# Side-chain preferences of a minibinder against RecX

This site on the regulatory protein RecX from Prevotellaceae asks a binder to cover exposed nonpolar surface while accommodating the polar groups within it and the lysines and arginines around it. Each side chain must therefore balance close packing against the cost of taking a polar group out of water.

Target sequence: MEHAEKQLTEQEVLTRLAALCSRAEHCTGEMIEKMRRWGVNEDQQERIIAYLVSHKYVDDERYCRFFVRDKMRYNRWGRRKIEQALYVKRVSRDIYAPILNELEVDEYVETLRSLLESKRRTLKSSTAYERNQKLIKFALGRGFEMDVIKKCIDNVDEYAEE

Starting minibinder, 78 residues: SSMEIFLKAKRAVESAIERYEAGKITLDEAAAEAYEALTKLFRAALAGADVIEFFFKLFKETMEWLDEAEEEEARRRQ

Backbone model:
């Protein structure tokens, strides 16, 4: 079925997608979305995905591990935000849930503690209570869970109160 | 219904945006409210409600808005 003047053959689609995957990590959901936009039919999509997966051009577990590490370390996202972003990328819950549960607890908590310390230096507040509420809202807005936030806020308050 | 669940989340995000633009809440507070609304919709999708495409759309639109708002605030500090 043709959608434009230059309908791509199955081999041309495969070549384009393989090139994209050679330049950066992608997941199967991204490949499927591109193929749908190009008008590739479902039977062709299935064959192309099978080829890309079998030849390791895409691997949703590999993608997920890269994504989690990248967003945690460089973007300082909390688990909620990472999880929802992976869901939107159509990574299976069977893949992302165990990987998110494997997060190094100490590294995750330290990421949040460092982020909160940096934010604290720029906050304006009249009381410790007001400051803590602002820190909680900030961390929630980056996708961190309340139980982790509370651990970090309590530790900061112990040292700050002198 | 799925439509009601979606509309509740959408209205919560819109309310957070409106209050931020009116100066009534900070960007941090708006983001926290938006993520709470998105999380409720996400949980409904995982529980089997037919809201997956609604969640995809709302999530993407909300992230785009938050990114733009953060950039605008950064420019105003110059």
């Amino acid at each position: 079925m043709e959608h434009a003047e230059k309908q791509l053959t199955e081999q041309e689609v495969l070549t384009r997608l393989a090139a994209l995957c050679s330049r950066a990590e992608h997941c199967t959901g991204e490949m499927i979305e591109k193929m749908r936009r190009w008008g590739v039919n479902e039977d062709q999509q299935e064959r192309i995905i099978a080829y890309l997966v079998s030849h390791k051009y895409v691997d949703d577990e590999r993608y997920c591990r890269f994504f989690v590490r990248d967003k945690m370390r460089y973007n300082r996202w909390g688990r909620r935000k990472i999880e929802q972003a992976l869901y939107v990328k159509r990574v299976s819950r069977d893949i992302y849930a165990p990987i998110l549960n494997e997060l190094e607890v100490d590294e995750y908590v330290e990421t949040l503690r460092s982020l909160l310390e940096s934010k604290r230096r720029t906050l304006k507040s009249s009381t410790a209570y007001e400051r803590n509420q602002k820190l909680i809202k900030f961390a929630l807005g980056r996708g961190f869970e309340m139980d982790v936030i509370k651990k970090c806020i309590d530790n900061v308050d112990e040292y700050a109160e002198e | 219904s799925s439509m009601e669940i979606f509309l509740k989340a959408k209205r919560a995000v819109e309310s957070a945006i409106e209050r931020y633009e009116a100066g009534k809440i900070t960007l941090d507070e708006a983001a926290a409210e938006a993520y709470e609304a998105l999380t409720k919709l996400f949980r409904a999708a995982l529980a089997g409600a037919d809201v997956i495409e609604f969640f995809f759309k709302l999530f993407k639109e909300t992230m785009e808005w938050l990114d733009e708002a953060e950039e605008e605030e950064a420019r105003r500090r110059q």

All structures and outcomes described here come from computation, and none has been measured.

Binder helix 2 runs from target Lys119 and the Lys137–Gly141 stretch, past Arg80, to Tyr87. Binder helix 3 lies over target Gln84, Tyr87, Val88 and Arg90. Each mutant is made from the current lead, initially the starting design, and compared with it.

## Helix 2 and its helix 3 neighbors

The mutant combining F42V and F56Y ranks far worse. In the lead, binder Phe42 rests against target Glu83, Gln84 and Tyr87, and binder Phe56 against Tyr87, Val88 and Arg90. Valine removes a broad ring and tyrosine adds a hydroxyl, but the mutant cannot be placed reliably on the target, and neither change can be singled out.

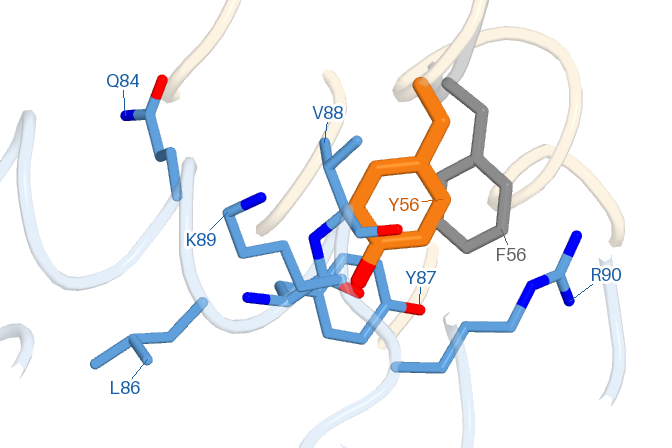
F56Y, overlaid on the lead's pose near target Tyr87, Val88 and Arg90, with the old side chain gray, the new one orange and target residues blue. In every panel, a dashed line is a polar contact in that particular model; the text counts only contacts that most of the models share.

R43F with E53N gives a poorer predicted binder. Replacing binder Arg43 removes a positive charge near target Arg80, though the phenylalanine only grazes that residue. Binder Glu53 forms a salt bridge with target Arg90, whereas asparagine makes no lasting contact. That loss may outweigh any relief from repulsion.

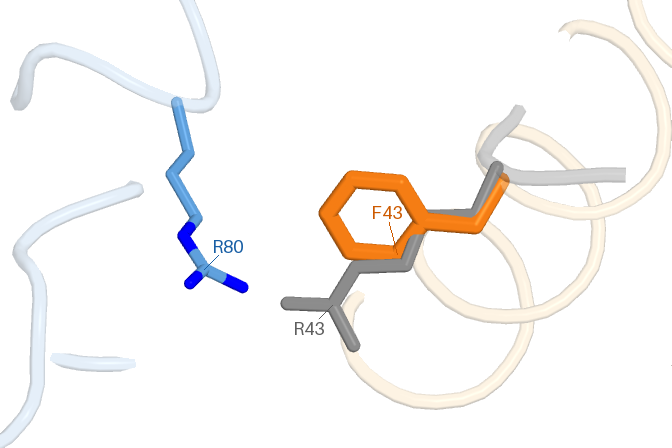
R43F beside target Arg80.

Together, D28L and L46N are computed to be strongly unfavorable. Binder Asp28 pairs with target Lys119 and touches Phe138, while binder Leu46 leans on target Tyr87. The mutant has no dependable binding geometry. Losing a complementary charge at one end of the helix, or nonpolar surface at the other, could be responsible.

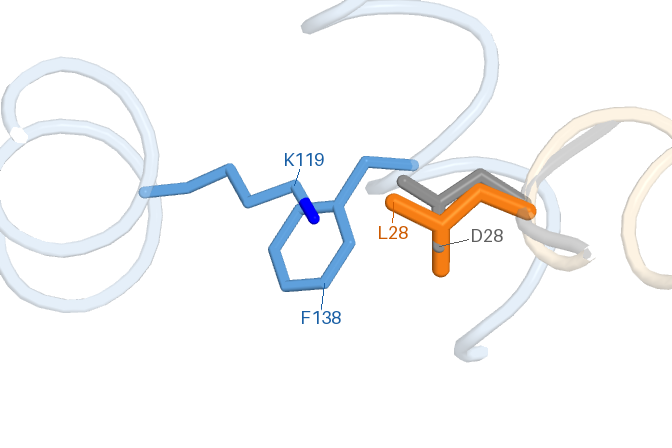
D28L, overlaid on the lead's pose beside target Lys119 and Phe138.

The D28W and F56E mutant ranks far worse, and its placement is uncertain. Tryptophan cannot keep the salt bridge to target Lys119, and glutamate puts a charge where a ring covered target Tyr87 and Val88. Either may be costly, even with target Arg90 nearby.

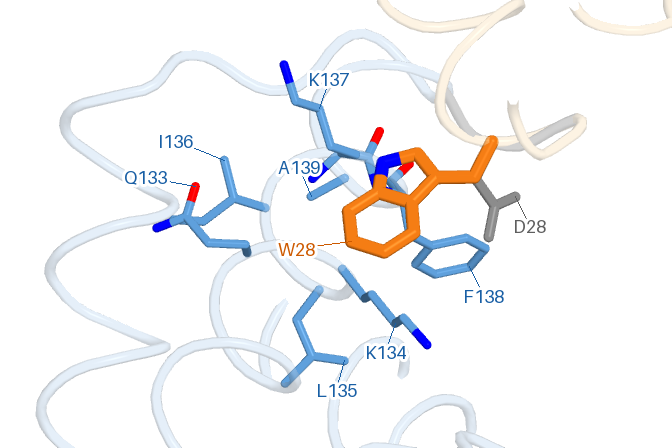
D28W, overlaid on the lead's pose near target Lys134, Lys137 and Phe138.

A32T alone is predicted to be very harmful. The methyl group of binder Ala32 fits against target Lys137 and Leu140, and with threonine no convincing complex emerges. The helices probably approach too closely here for a branched, polar side chain.

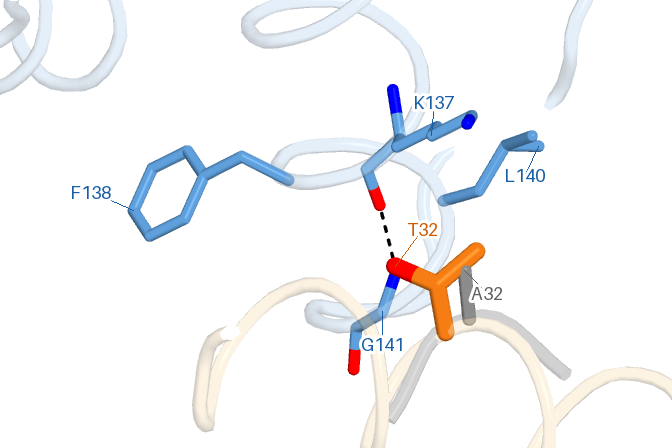
A32T among target Lys137, Phe138, Leu140 and Gly141.

A45V leaves the ranking about the same. Both alanine and valine at binder position 45 touch target Tyr87, so the added nonpolar bulk finds no new partner. The lead keeps alanine.

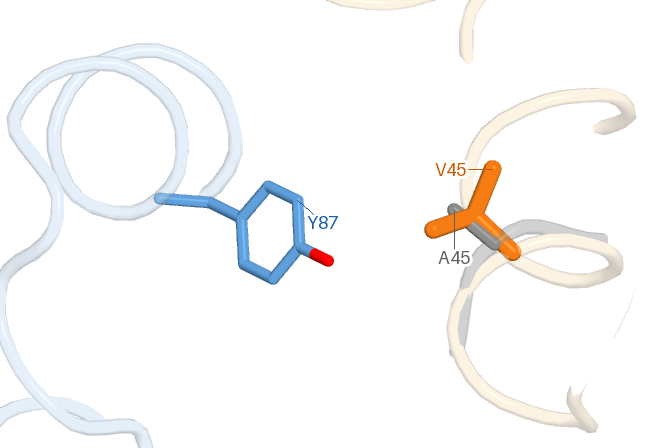
A45V next to target Tyr87.

The T39Q mutant ranks worse. Binder Thr39 hydrogen-bonds to target Gln84. Glutamine can also form hydrogen bonds, but its longer, more flexible side chain may not suit the spacing. This is tentative, because the mutant's position on the target is poorly defined.

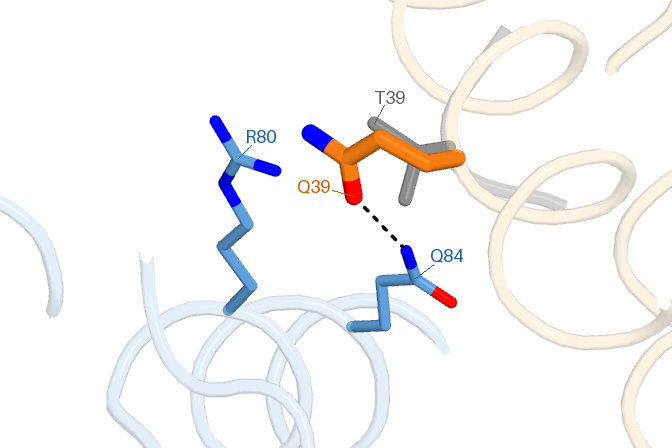
T39Q near target Arg80 and Gln84.

## Helix 3 along target Tyr87, Val88 and Arg90

F56I yields a far better predicted binder and becomes the current lead. Binder Phe56 spreads across target Tyr87, Val88 and Arg90, whereas isoleucine contacts only Val88. A compact aliphatic group plausibly fits that valine without crowding its neighbors, which suggests that fit matters more here than reach.

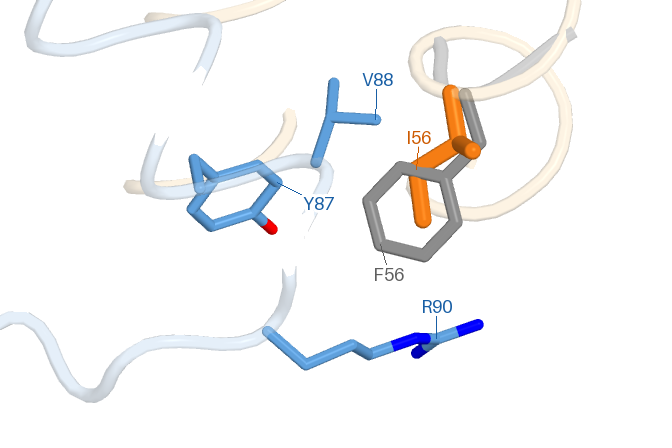
F56I facing target Tyr87, Val88 and Arg90.

At the same position, I56M ranks worse. Methionine keeps the contact with target Val88 and extends to Arg90, as phenylalanine does. Both comparisons point to a preference for a short, branched side chain, and binder Ile56 stays.

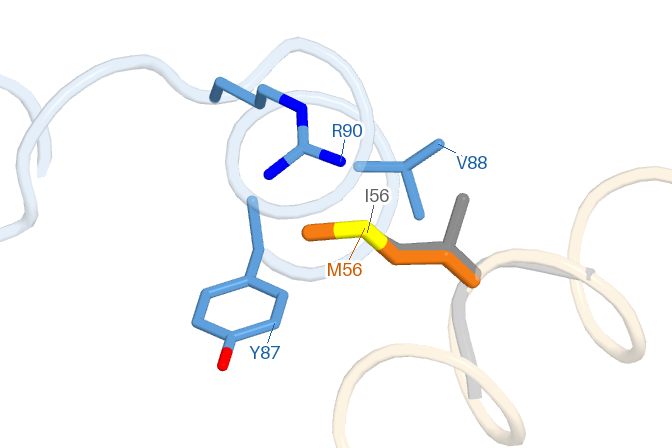
I56M facing target Tyr87, Val88 and Arg90.

I52L is computed to be unfavorable. Either isomer at binder position 52 lies against target Tyr87, so the contacts do not explain the difference. The location of the branch may affect how well the side chain meets the ring.

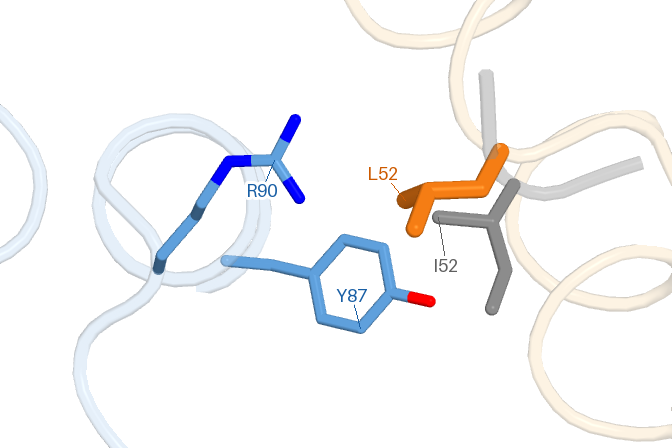
I52L near target Tyr87 and Arg90.

## Around target Lys81, Gln84 and Gly141

Combining A31E with F55Y gives a poorer predicted binder. Binder Glu31 retains alanine's contact with target Gly141 and adds a salt bridge to Lys81. Binder Tyr55 retains the ring contacts with target Gln84, Tyr87 and Val88 and adds a hydrogen bond to Gln84. Elsewhere, binder Glu70 gains a salt bridge to target Arg142, while binder Glu29 loses touch with target Lys137. New polar contacts thus need not improve a design.

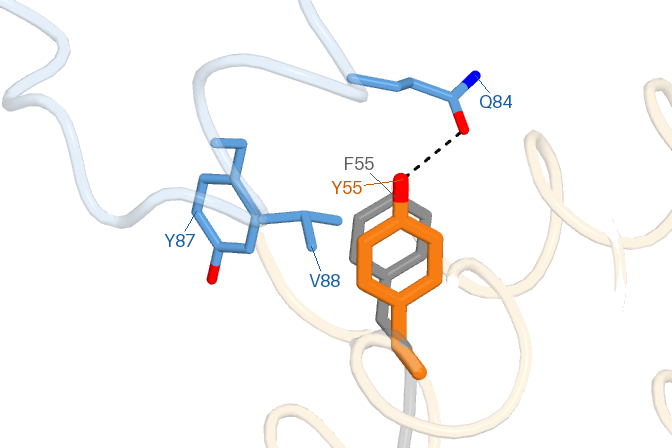
F55Y in the double mutant, with target Gln84, Tyr87 and Val88.

F55Y by itself is predicted to be harmless, but brings no gain and is not kept. The hydrogen bond to target Gln84 appears again, and the binder Glu29 contact is again lost. This implicates A31E in the preceding result, perhaps because partly burying a carboxylate costs more than its salt bridge returns.

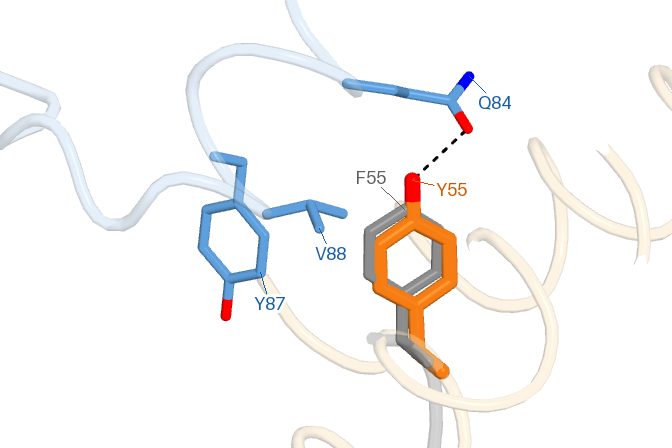
F55Y alone, with target Gln84, Tyr87 and Val88.

D28F paired with F59D ranks far worse and gives no trustworthy model of the complex. The first mutation removes the charge that pairs with target Lys119. The second puts a short acid where binder Phe59 covers target Gln84, Ala85 and Val88, an uncharged surface that probably suits it poorly. This mutant alone cannot separate the two effects.

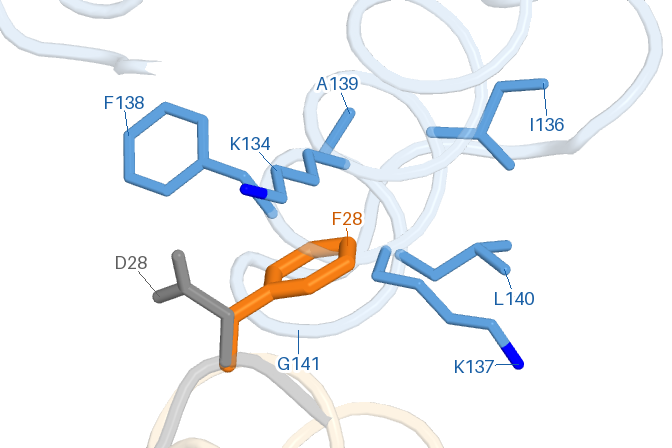
D28F, overlaid on the lead's pose near target Lys134, Lys137 and Phe138.

A45V with F59W ranks better, and both mutations enter the current lead. Binder Val45 sits against target Tyr87, which alanine only brushes in the preceding lead. Binder Trp59 preserves the packing with target Gln84, Ala85 and Val88 and adds a hydrogen bond to Gln84, which an indole can donate and a phenyl ring cannot. Tryptophan is the likelier contributor, although the neutral result for A45V alone comes from a different background.

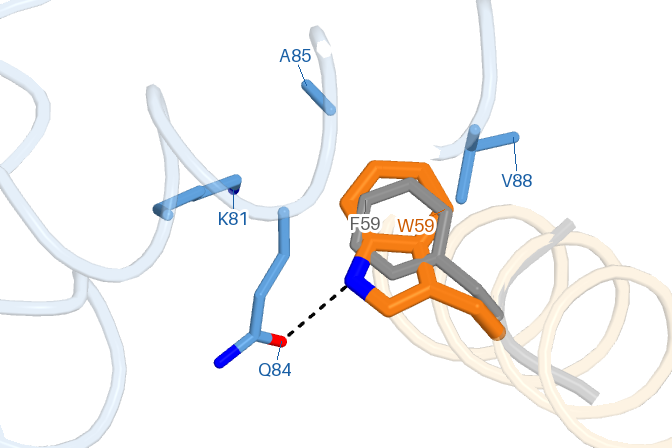
F59W with target Lys81, Gln84, Ala85 and Val88.

Y35M is predicted to be helpful and is carried forward. In the lead, binder Tyr35 contacts target Lys81 and Gly141, and methionine keeps both while also reaching Arg80. Its flexible, nonpolar chain may follow the aliphatic stems of these basic residues better than a rigid ring does.

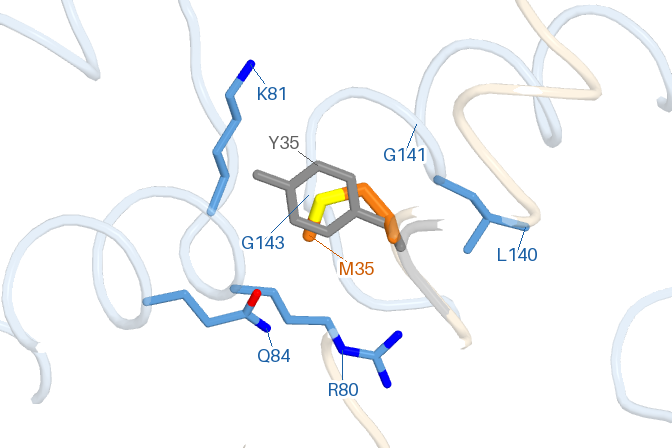
Y35M among target Arg80, Lys81 and Gly141.

## The flanks of the interface

The A31H and L46I mutant ranks about level with the current lead, which is retained. Binder residue 31 still meets target Gly141, and binder residue 46 still meets target Tyr87. The tolerance of histidine suggests that glutamate's difficulty at position 31 lies in charge more than size.

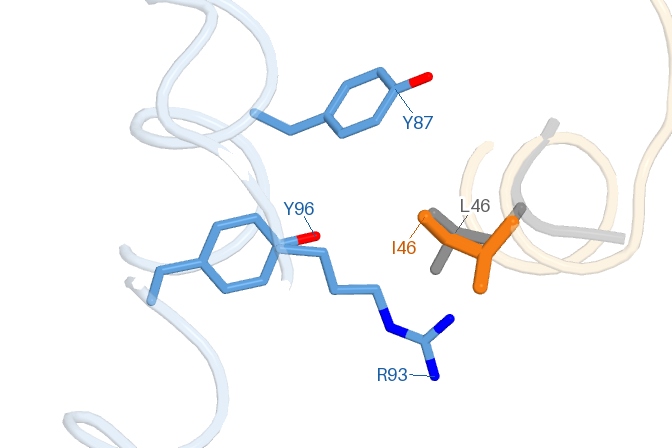
L46I near target Tyr87, Arg93 and Tyr96.

K60N is computed to be neutral and is not adopted. In the lead, binder Lys60 forms a salt bridge with target Glu33 and lies against Val88. Asparagine gives up the bridge and scarcely reaches the valine, so these contacts probably contribute little, as is common for ion pairs open to water.

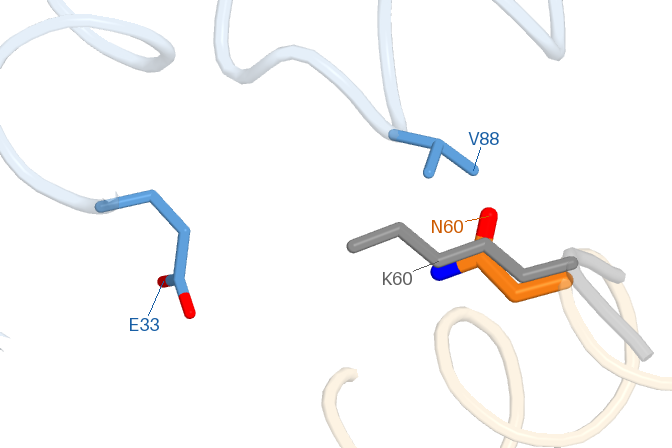
K60N with target Glu33 and Val88.

F42Y makes no appreciable difference to the ranking, and binder Phe42 stays. The ring remains against target Glu83, Gln84 and Tyr87, with new hydrogen bonds to Glu83 and Tyr96, while binder Ala32 regains contact with target Leu140. The hydroxyl may simply exchange bonds to water for comparable bonds to the target.

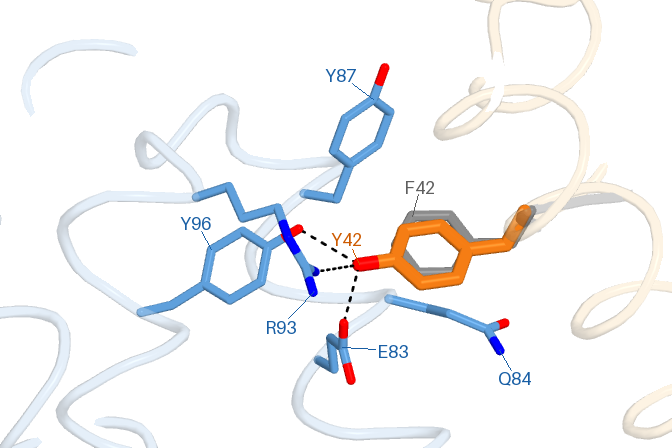
F42Y among target Glu83, Gln84, Tyr87 and Tyr96.

On its own, D28F is predicted to be harmless, leaving the lead unchanged. Phenylalanine trades the salt bridge for broader packing against target Lys119, Leu123, Lys134, Lys137 and Phe138, apparently an even exchange. Although the background differs, this points to F59D as the main liability when the two are combined.

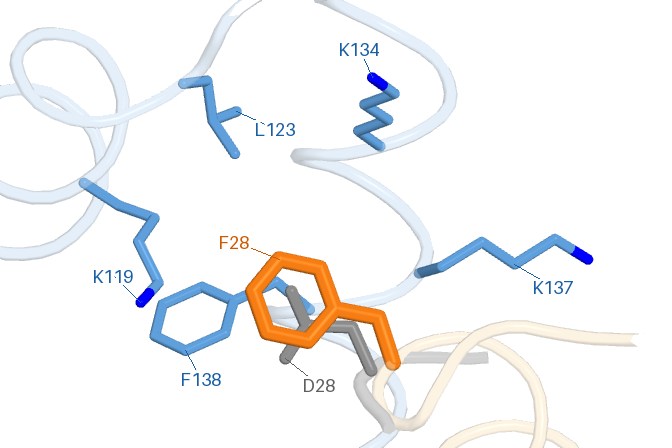
D28F with target Lys119, Leu123, Lys134, Lys137 and Phe138.

## The interface as a whole

The best design carries Y35M, A45V, F56I and F59W. It ranks far better than the starting design, and its interface is predicted with confidence.

Final sequence: SSMEIFLKAKRAVESAIERYEAGKITLDEAAAEAMEALTKLFRAVLAGADVIEFFIKLWKETMEWLDEAEEEEARRRQ

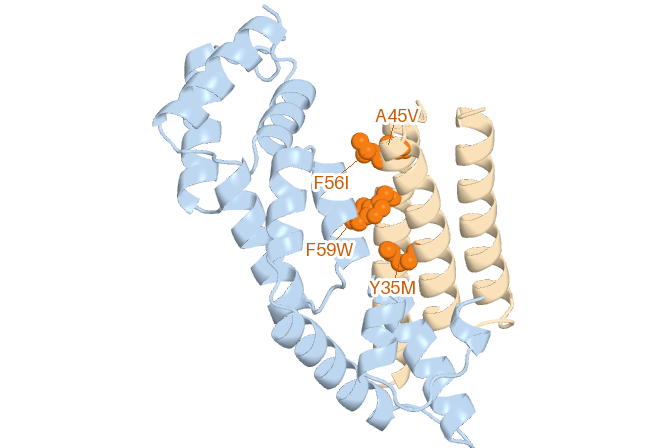
The final complex, with the target pale blue, the binder pale orange and the side chains that differ from the start as orange spheres.

The predictions favor a well-fitted, largely nonpolar cover over target Gln84, Ala85, Tyr87 and Val88. On binder helix 3, this means isoleucine at 52 and 56, an aromatic ring at 55 and a large aromatic at 59, where tryptophan ranks best in combination with Val45. Binder helix 2 completes the cover with a ring at 42 and aliphatic residues at 45 and 46. Toward target Arg80 and Gly141, the preferred binder residues are threonine at 39, flexible methionine at 35 and small alanine at 32.

At the edges, binder position 28 accepts aspartate or phenylalanine, and position 60 does not need its charge. The best design keeps binder Glu36 and Glu53 opposite target Arg80 and Arg90, although neither is tested alone. The predictions argue against threonine at binder position 32, glutamine at 39, leucine at 52, long or aromatic side chains at 56, and probably acids at 31, 56 and 59. Hydroxyls added to the rings at 42 and 55 form hydrogen bonds without improving predicted binding, so shape appears to be the better guide at this site.